Researcher: Which surface does this minibinder cover on integration host factor from Eggerthellaceae?

The target sequence is: MSARKARAALKVRIKIGEVFVADAMAHPDAQDMRVKQFIMAFPGFGCARAEAVMRAAKIAETRRVRSLGTRQRSRLVEILAQG

The starting binder is: SENTYSIDAKDLKLTFNKETKEVTIKFKDKTITMSKSEFKKLVRKARKSKDPLGKALYMAYQLLGIFEINGGANPSEKTKKIFEELEELLDEVQ

Computed backbone of the complex, before any changes:
């Protein structure tokens, strides 16, 4: 399966609630995604909300999931778990 | 153990074994073990029904994920608030 198809399949699984936030964060197919696109795969997270999440977690607009530090990763899980 | 992670809150203990990929739920005097996949299906259904135990299990699992990511370092204030929410949800179950 191509990298593009694998990422699309993961996004679908995230959207339907099959993959929890922490598991999605560690998923190999998520690592090359832009962080904003990753956040938007979750239900209820549109563009404006994804931008707000990135500001709260202090993540630059151009970052990819693989480049996130430990603190940023844990902060995203905290926020995306709607806690 | 290095291969297991647990969240222990009031009457609930949720344990994940990284080697077996199994989740153990201990609630009061009952213990159930299931695969991670089965656990997620159970939690998803319980959250749709707005069952407070389902919400608590979801939050405990996310805390396990946070703990695994940061190696159990000093929890952030937001992580502490999530744990407090978990405890409040568990009070509703009782």
């Amino acid at each position: 399966m191509s990298a593009r198809k694998a990422r699309a399949a993961l996004k679908v699984r995230i959207k339907i609630g099959e993959v929890f936030v922490a598991d999605a964060m560690a998923h190999p197919d998520a690592q090359d995604m832009r962080v904003k696109q990753f956040i938007m795969a979750f239900p209820g997270f549109g563009c404006a909300r994804a931008e707000a999440v990135m500001r709260a977690a202090k993540i630059a607009e151009t970052r990819r999931v693989r480049s996130l530090g430990t603190r940023q990763r844990s902060r995203l899980v905290e926020i995306l778990a709607q806690g | 153990s290095e291969n297991t992670y647990s969240i222990d809150a009031k009457d609930l203990k949720l344990t994940f074994n990284k080697e077996t990929k199994e989740v153990t739920i201990k609630f009061k005097d009952k213990t159930i073990t299931m695969s991670k996949s089965e656990f997620k299906k159970l939690v998803r259904k319980a959250r749709k029904s707005k069952d407070p135990l389902g919400k608590a299990l979801y939050m405990a699992y996310q805390l396990l994920g946070i703990f695994e990511i940061n190696g159990g370092a000093n929890p952030s204030e937001k992580t502490k608030k999530i744990f407090e929410e978990l405890e409040e949800l568990l009070d509703e179950v009782q």

Modeller: It covers the target's exposed Phe20, the nearby Asp23, and a helical face running from Thr70 to Ala81, using side chains from three binder helices. All structures and outcomes here are computed, with each substitution's effect inferred from a predicted complex rather than measured.

Researcher: Taking the starting binder as the reference, what does Ala73Leu+Ser76Glu do?

Modeller: The modelled interface improves, and this mutant becomes the reference. Binder position 73, in a loop, makes no lasting contact before or after. In the third helix, binder Ser76 and Thr79 hydrogen-bond to the target's Glu78; the mutant loses those bonds, while binder Asn70 gains one to the target's Ser74. That suggests a shift in how the binder sits, though neither substitution can be credited from this pair alone.

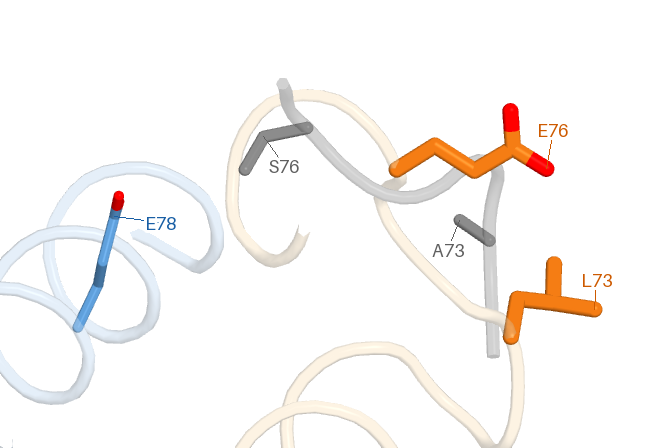
Ala73Leu+Ser76Glu near the target's Glu78, with old side chains gray, new ones orange and target residues blue. In every panel, a dashed line is a polar contact in that particular model; some don't hold up in repeat predictions, and the text doesn't count them.

Researcher: What about Ile69Val+Ile82Gln?

Modeller: The interface deteriorates sharply, with no reliable placement of the binder. Binder Ile69 rests against the target's Thr70 and Arg73, and binder Ile82 against the target's Glu78 and Gln82. Shortening one and making the other polar could each weaken the packing.

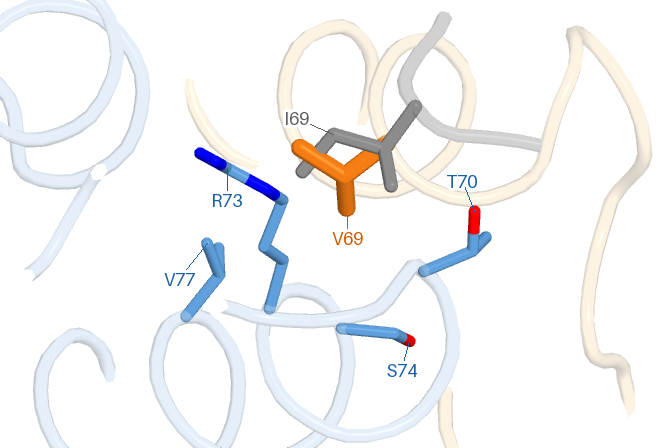
Ile69Val beside the target's Thr70, Arg73, Ser74 and Val77.

Researcher: And Pro75Leu?

Modeller: It causes a large deterioration and leaves the binding mode uncertain. Binder Pro75 has no persistent target contact, so contacts don't explain this. Its rigid ring may shape the loop leading into the third helix.

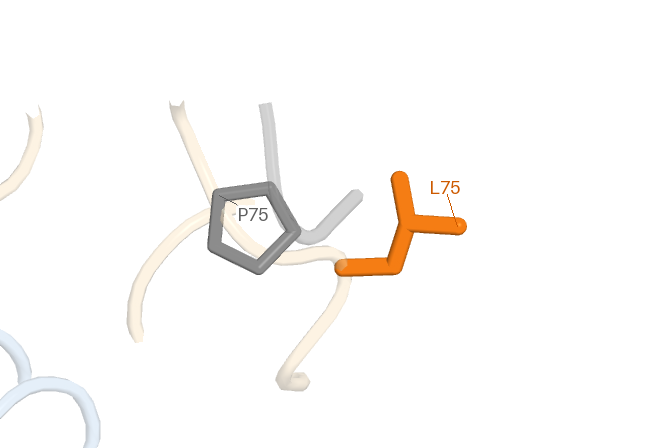
Pro75Leu laid onto the reference pose, with no target residue close enough to draw.

Researcher: How does Ile69Glu fare?

Modeller: The modelled interface deteriorates badly, and no dependable complex emerges. Glutamate might seem a partner for the target's Arg73, but the isoleucine's packing against that residue and Thr70 probably matters more.

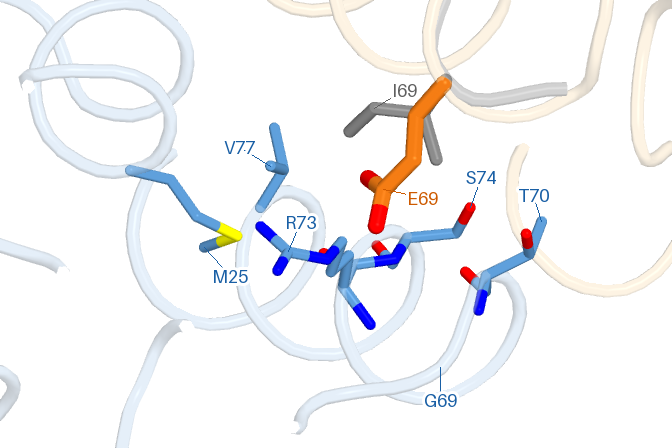
Ile69Glu laid onto the reference pose, near the target's Thr70, Arg73, Ser74 and Val77.

Researcher: What happens with Lys78Leu?

Modeller: A large improvement follows, making this the reference. In the third helix, binder Lys78 lies against the target's Ser74 and Arg75; leucine lies against the target's Arg71 instead. Binder Glu77 gains a salt bridge to that arginine, although binder Gln62 loses a hydrogen bond to the backbone of the target's Ala22. Removing a positive charge beside these arginines plausibly eases repulsion, and leucine suits an arginine's aliphatic stem.

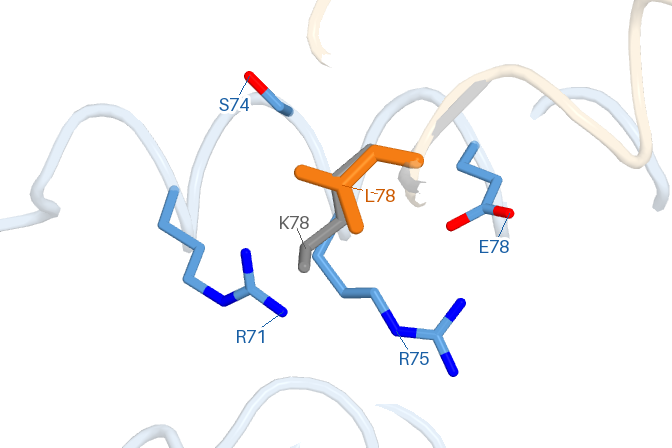
Lys78Leu with the target's Arg71, Ser74, Arg75 and Glu78.

Researcher: What does Val43Glu do?

Modeller: The interface deteriorates greatly, and the binder's position becomes unclear. Binder Val43, in the first helix, touches the target's Phe20. A carboxylate is probably a poor substitute for a small hydrophobic group against that ring.

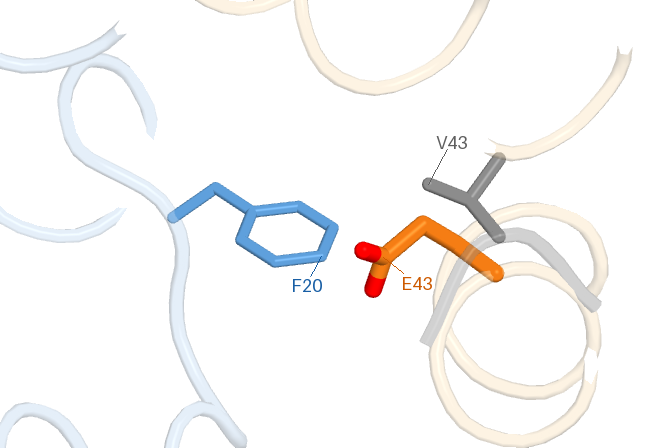
Val43Glu laid onto the reference pose beside the target's Phe20.

Researcher: And Lys40Glu+Ile69Val?

Modeller: Together they bring a steep deterioration, with no trustworthy arrangement of the chains. Binder Lys40, in the first helix, lies against the target's Phe20 and forms a salt bridge with its Asp23. Reversing that charge and trimming binder Ile69 could both hurt, but their effects can't be separated here.

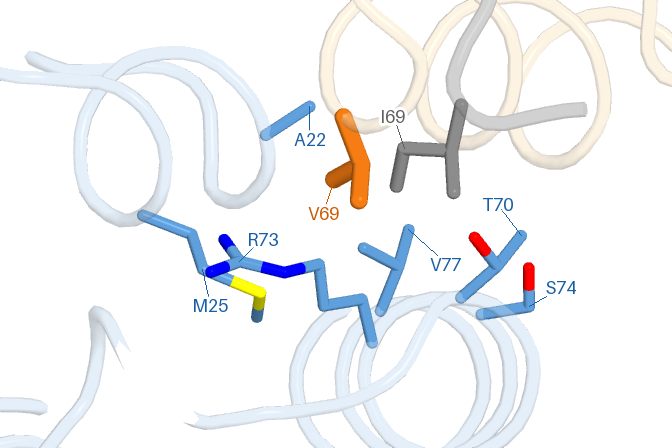
Ile69Val near the target's Thr70, Arg73, Ser74 and Val77.

Researcher: What about Lys40Glu+Glu76Ser?

Modeller: The modelled interface deteriorates heavily, and the docking is unresolved. Binder position 40 again loses the charge that pairs with the target's Asp23. Binder Glu76 has no stable contact to lose, so any effect of restoring serine is harder to read.

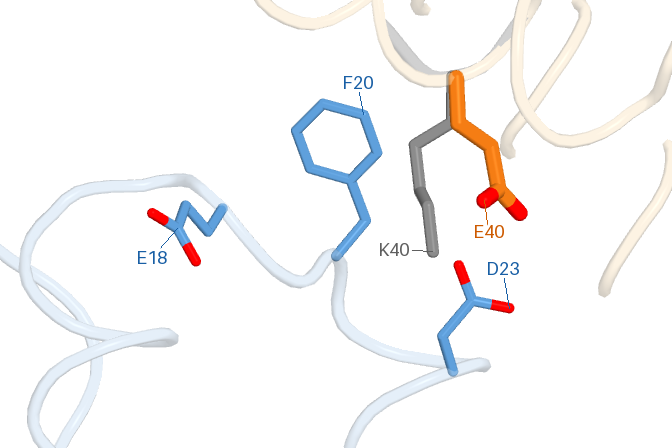
Lys40Glu laid onto the reference pose near the target's Glu18, Phe20 and Asp23.

Researcher: How does Pro75Leu behave now that the reference carries Leu78?

Modeller: The deterioration is again large, without a credible binding mode. Binder Pro75 still makes no regular target contact, so a role in loop shape remains the tentative explanation.

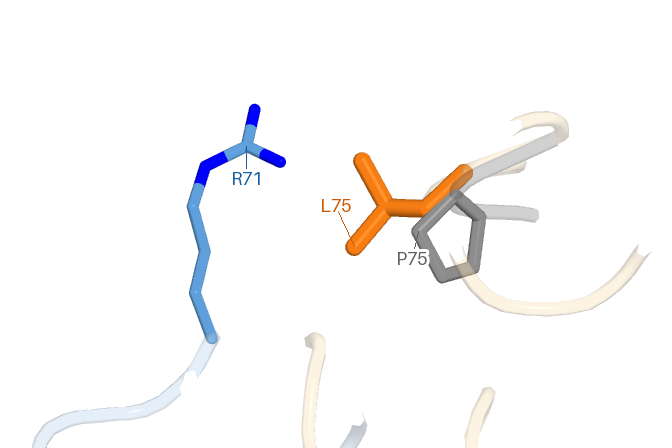
Pro75Leu near the target's Arg71.

Researcher: What comes of Ala9Thr+Glu76Ser?

Modeller: The interface deteriorates substantially. Binder position 9, in the first strand, makes no lasting contact either way. Binder Ser76 regains its hydrogen bond to the target's Glu78, but the salt bridge from binder Glu77 to the target's Arg71 disappears, as does binder Arg44's packing on the target's Glu18. The new contacts apparently don't compensate.

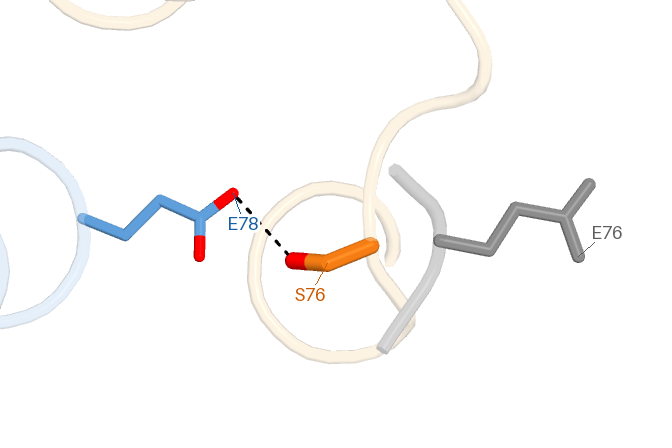
Glu76Ser near the target's Glu78, with the old binder laid onto the new pose.

Researcher: And Lys40Glu alone?

Modeller: That is enough for a large deterioration. Binder Glu40 still touches the target's Phe20, but puts a negative charge beside its Asp23, suggesting repulsion where there was a salt bridge. Binder Tyr61 also stops packing against that aspartate, and binder Ile66 against the target's Glu78.

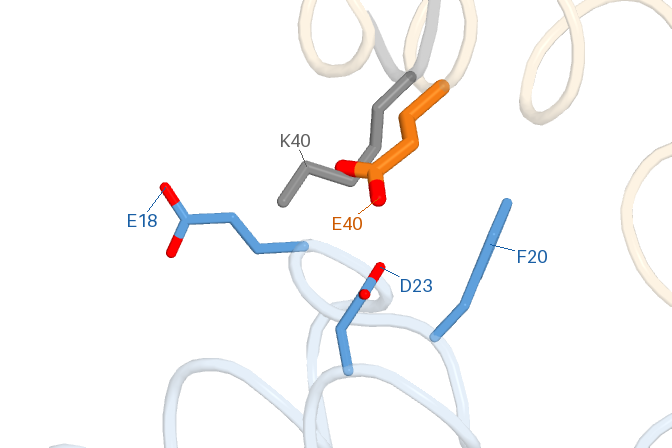
Lys40Glu with the target's Glu18, Phe20 and Asp23.

Researcher: What about Glu76Ser alone?

Modeller: Here too the modelled interface deteriorates strongly. Binder Ser76 hydrogen-bonds to the target's Glu78 and binder Leu78 packs against the target's Glu78 and Ile79, while binder Glu77 loses the target's Arg71. So Glu76 matters despite lacking a direct contact, perhaps by favoring a placement of the third helix that allows the salt bridge.

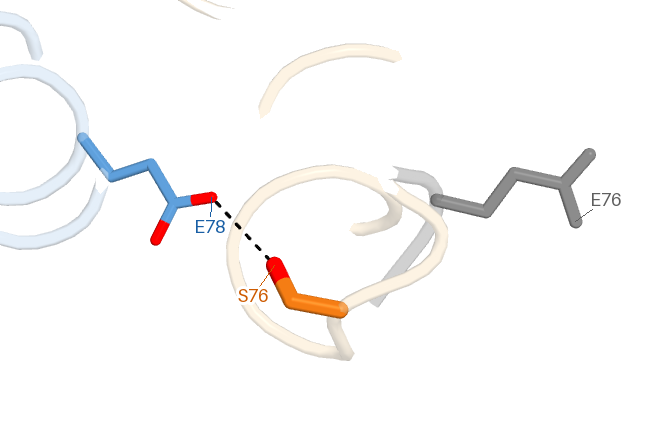
Glu76Ser beside the target's Glu78, with the old binder laid onto the new pose.

Researcher: How does Asn70Ser turn out?

Modeller: It brings a severe deterioration, and the binder has no well-defined position. Binder Asn70, in the second helix, hydrogen-bonds to the target's Ser74. Serine can form such bonds too, but may be too short to reach.

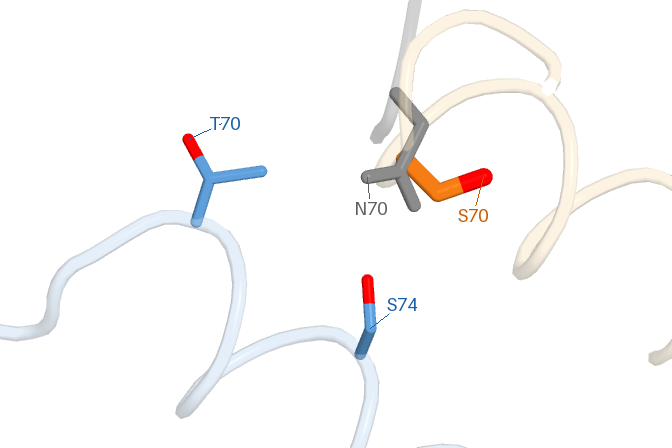
Asn70Ser with the target's Thr70 and Ser74.

Researcher: And Ile82Gln by itself?

Modeller: The interface deteriorates considerably. Both residues at binder position 82 pack against the target's Glu78, so the contacts don't explain it. Isoleucine may fit that side chain's aliphatic portion better, or better support the binder's third helix.

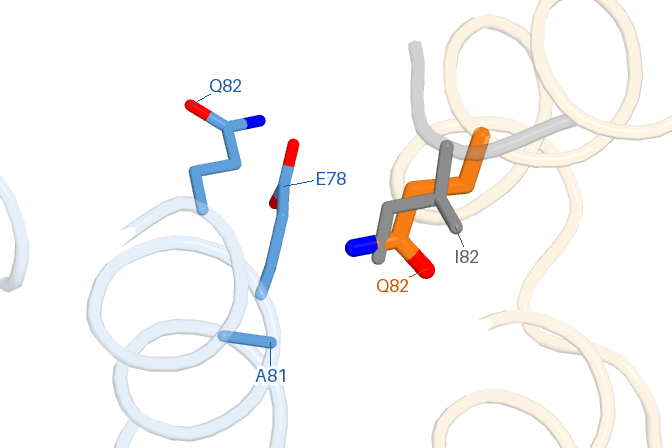
Ile82Gln near the target's Glu78, Ala81 and Gln82.

Researcher: What does Arg44Ile do?

Modeller: The modelled interface improves, and the reference now includes Ile44. In the first helix, binder Arg44 packs against the target's Glu18 and Phe20 and hydrogen-bonds to the Glu18 backbone. Isoleucine keeps the packing and gives up the bond. A compact hydrophobic side chain seems to suit the edge of Phe20 better than a flexible, charged one.

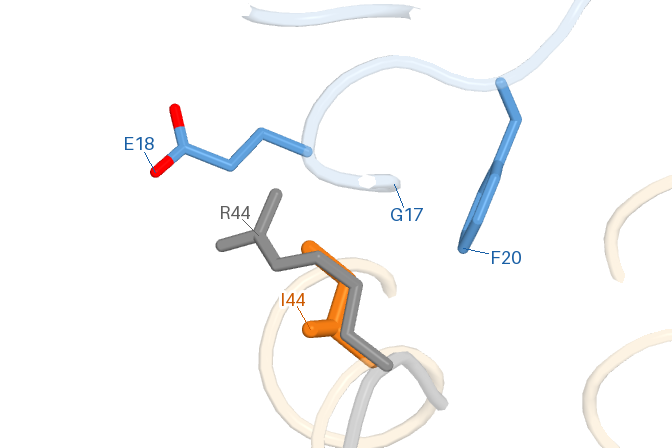
Arg44Ile with the target's Gly17, Glu18 and Phe20.

Researcher: What about Gln62Asp?

Modeller: A major deterioration results, with no convincing complex. Binder Gln62, in the second helix, rests against the target's Ala81. Aspartate is shorter and charged, probably a poor match for this nonpolar spot.

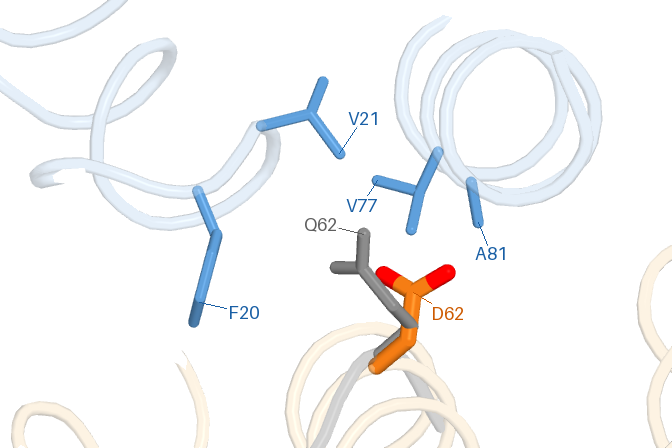
Gln62Asp laid onto the reference pose near the target's Phe20, Val21, Val77 and Ala81.

Researcher: How does Lys40Glu fare alongside Ile44?

Modeller: Once more the interface deteriorates sharply, and the docking is uncertain. In this reference, binder Lys40 touches the target's Phe20 and sits near its like-charged Arg13, with no salt bridge to Asp23. Losing that bridge therefore can't be the whole explanation; glutamate may simply be unwelcome near the target's acidic Glu18 and Asp23.

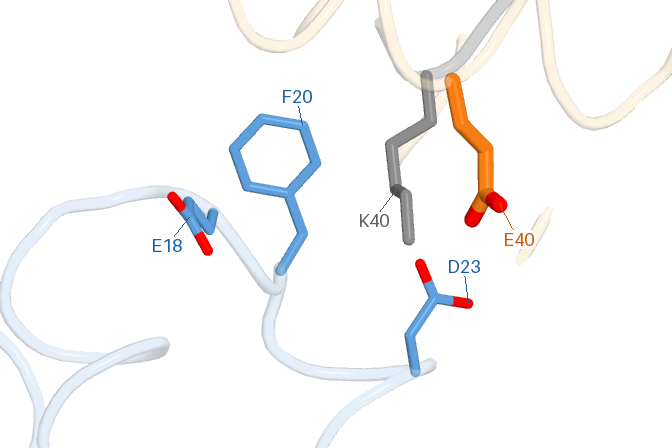
Lys40Glu laid onto the reference pose beside the target's Glu18, Phe20 and Asp23.

Researcher: And Tyr58Glu?

Modeller: The modelled interface deteriorates by a wide margin. Binder Tyr58, in the second helix, spans the target's Phe20 and Ala81 and hydrogen-bonds to the Ala81 backbone. Glutamate keeps only the Phe20 contact. Binder Arg47 and Gln62 gain contacts around Phe20, but these apparently can't replace a ring linking both parts of the site.

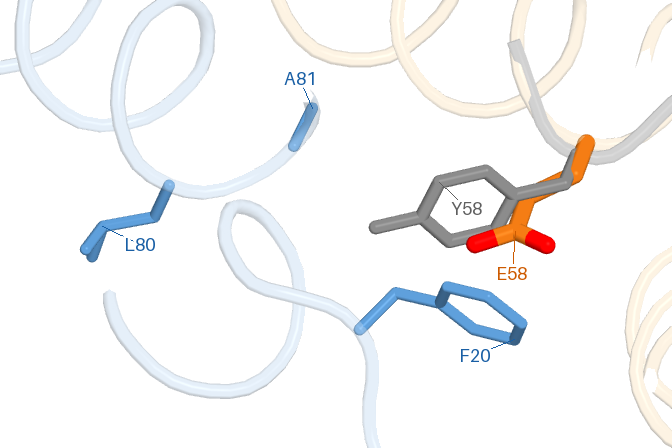
Tyr58Glu with the target's Phe20, Leu80 and Ala81.

Researcher: What happens with Tyr61Phe+Ile66Leu?

Modeller: The deterioration is large, and no reliable placement remains. Binder Tyr61 packs against the target's Phe20 and Asp23 and hydrogen-bonds to the latter, which phenylalanine's side chain cannot do. Binder Ile66 fits against the target's Val77 and Glu78, where leucine's different branching may sit poorly. Either substitution could be responsible.

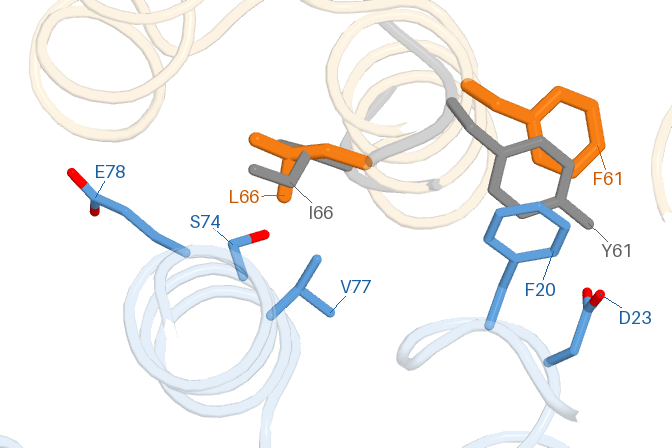
Tyr61Phe+Ile66Leu near the target's Phe20, Asp23, Ser74, Val77 and Glu78.

Researcher: Which design is best overall?

Modeller: The one carrying Arg44Ile+Ala73Leu+Ser76Glu+Lys78Leu. Its modelled interface is confidently predicted and greatly improved over the start, though real binding is unknown.

Its sequence is: SENTYSIDAKDLKLTFNKETKEVTIKFKDKTITMSKSEFKKLVIKARKSKDPLGKALYMAYQLLGIFEINGGLNPEELTKKIFEELEELLDEVQ

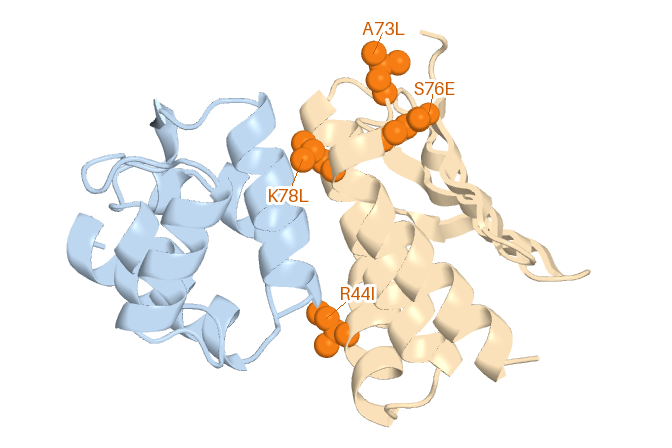
The whole final complex, with the target pale blue, the binder pale orange and side chains that differ from the start as orange spheres.

Researcher: So what does this target want from a binder?

Modeller: The predictions favor hydrophobic cover around the target's Phe20, from binder Val43, Ile44, Tyr58 and Tyr61, with lysine rather than glutamate at binder position 40. Tyr58 also reaches the target's Ala81, and Tyr61 offers a hydroxyl to its Asp23.

Along the target's helix, they favor binder Gln62 against Ala81, binder Ile69 against Thr70 and Arg73, and binder Asn70 bonding to Ser74. Binder Ile66 and Ile82 supply branched hydrophobic packing near the target's Glu78. At the target's Arg71, the preferred pairing is binder Leu78 for packing and binder Glu77 for charge. Binder Pro75 and Glu76 appear to help indirectly, while Leu73's contribution is never isolated.

The predictions argue against acidic residues at binder positions 40, 43, 58, 62 and 69, a polar replacement for binder Ile82, and lysine beside the target's arginines at binder position 78. They also caution against choosing a residue for a hydrogen bond alone: binder Ser76 and Arg44 both make such bonds, yet the modelled interface improves when they are replaced.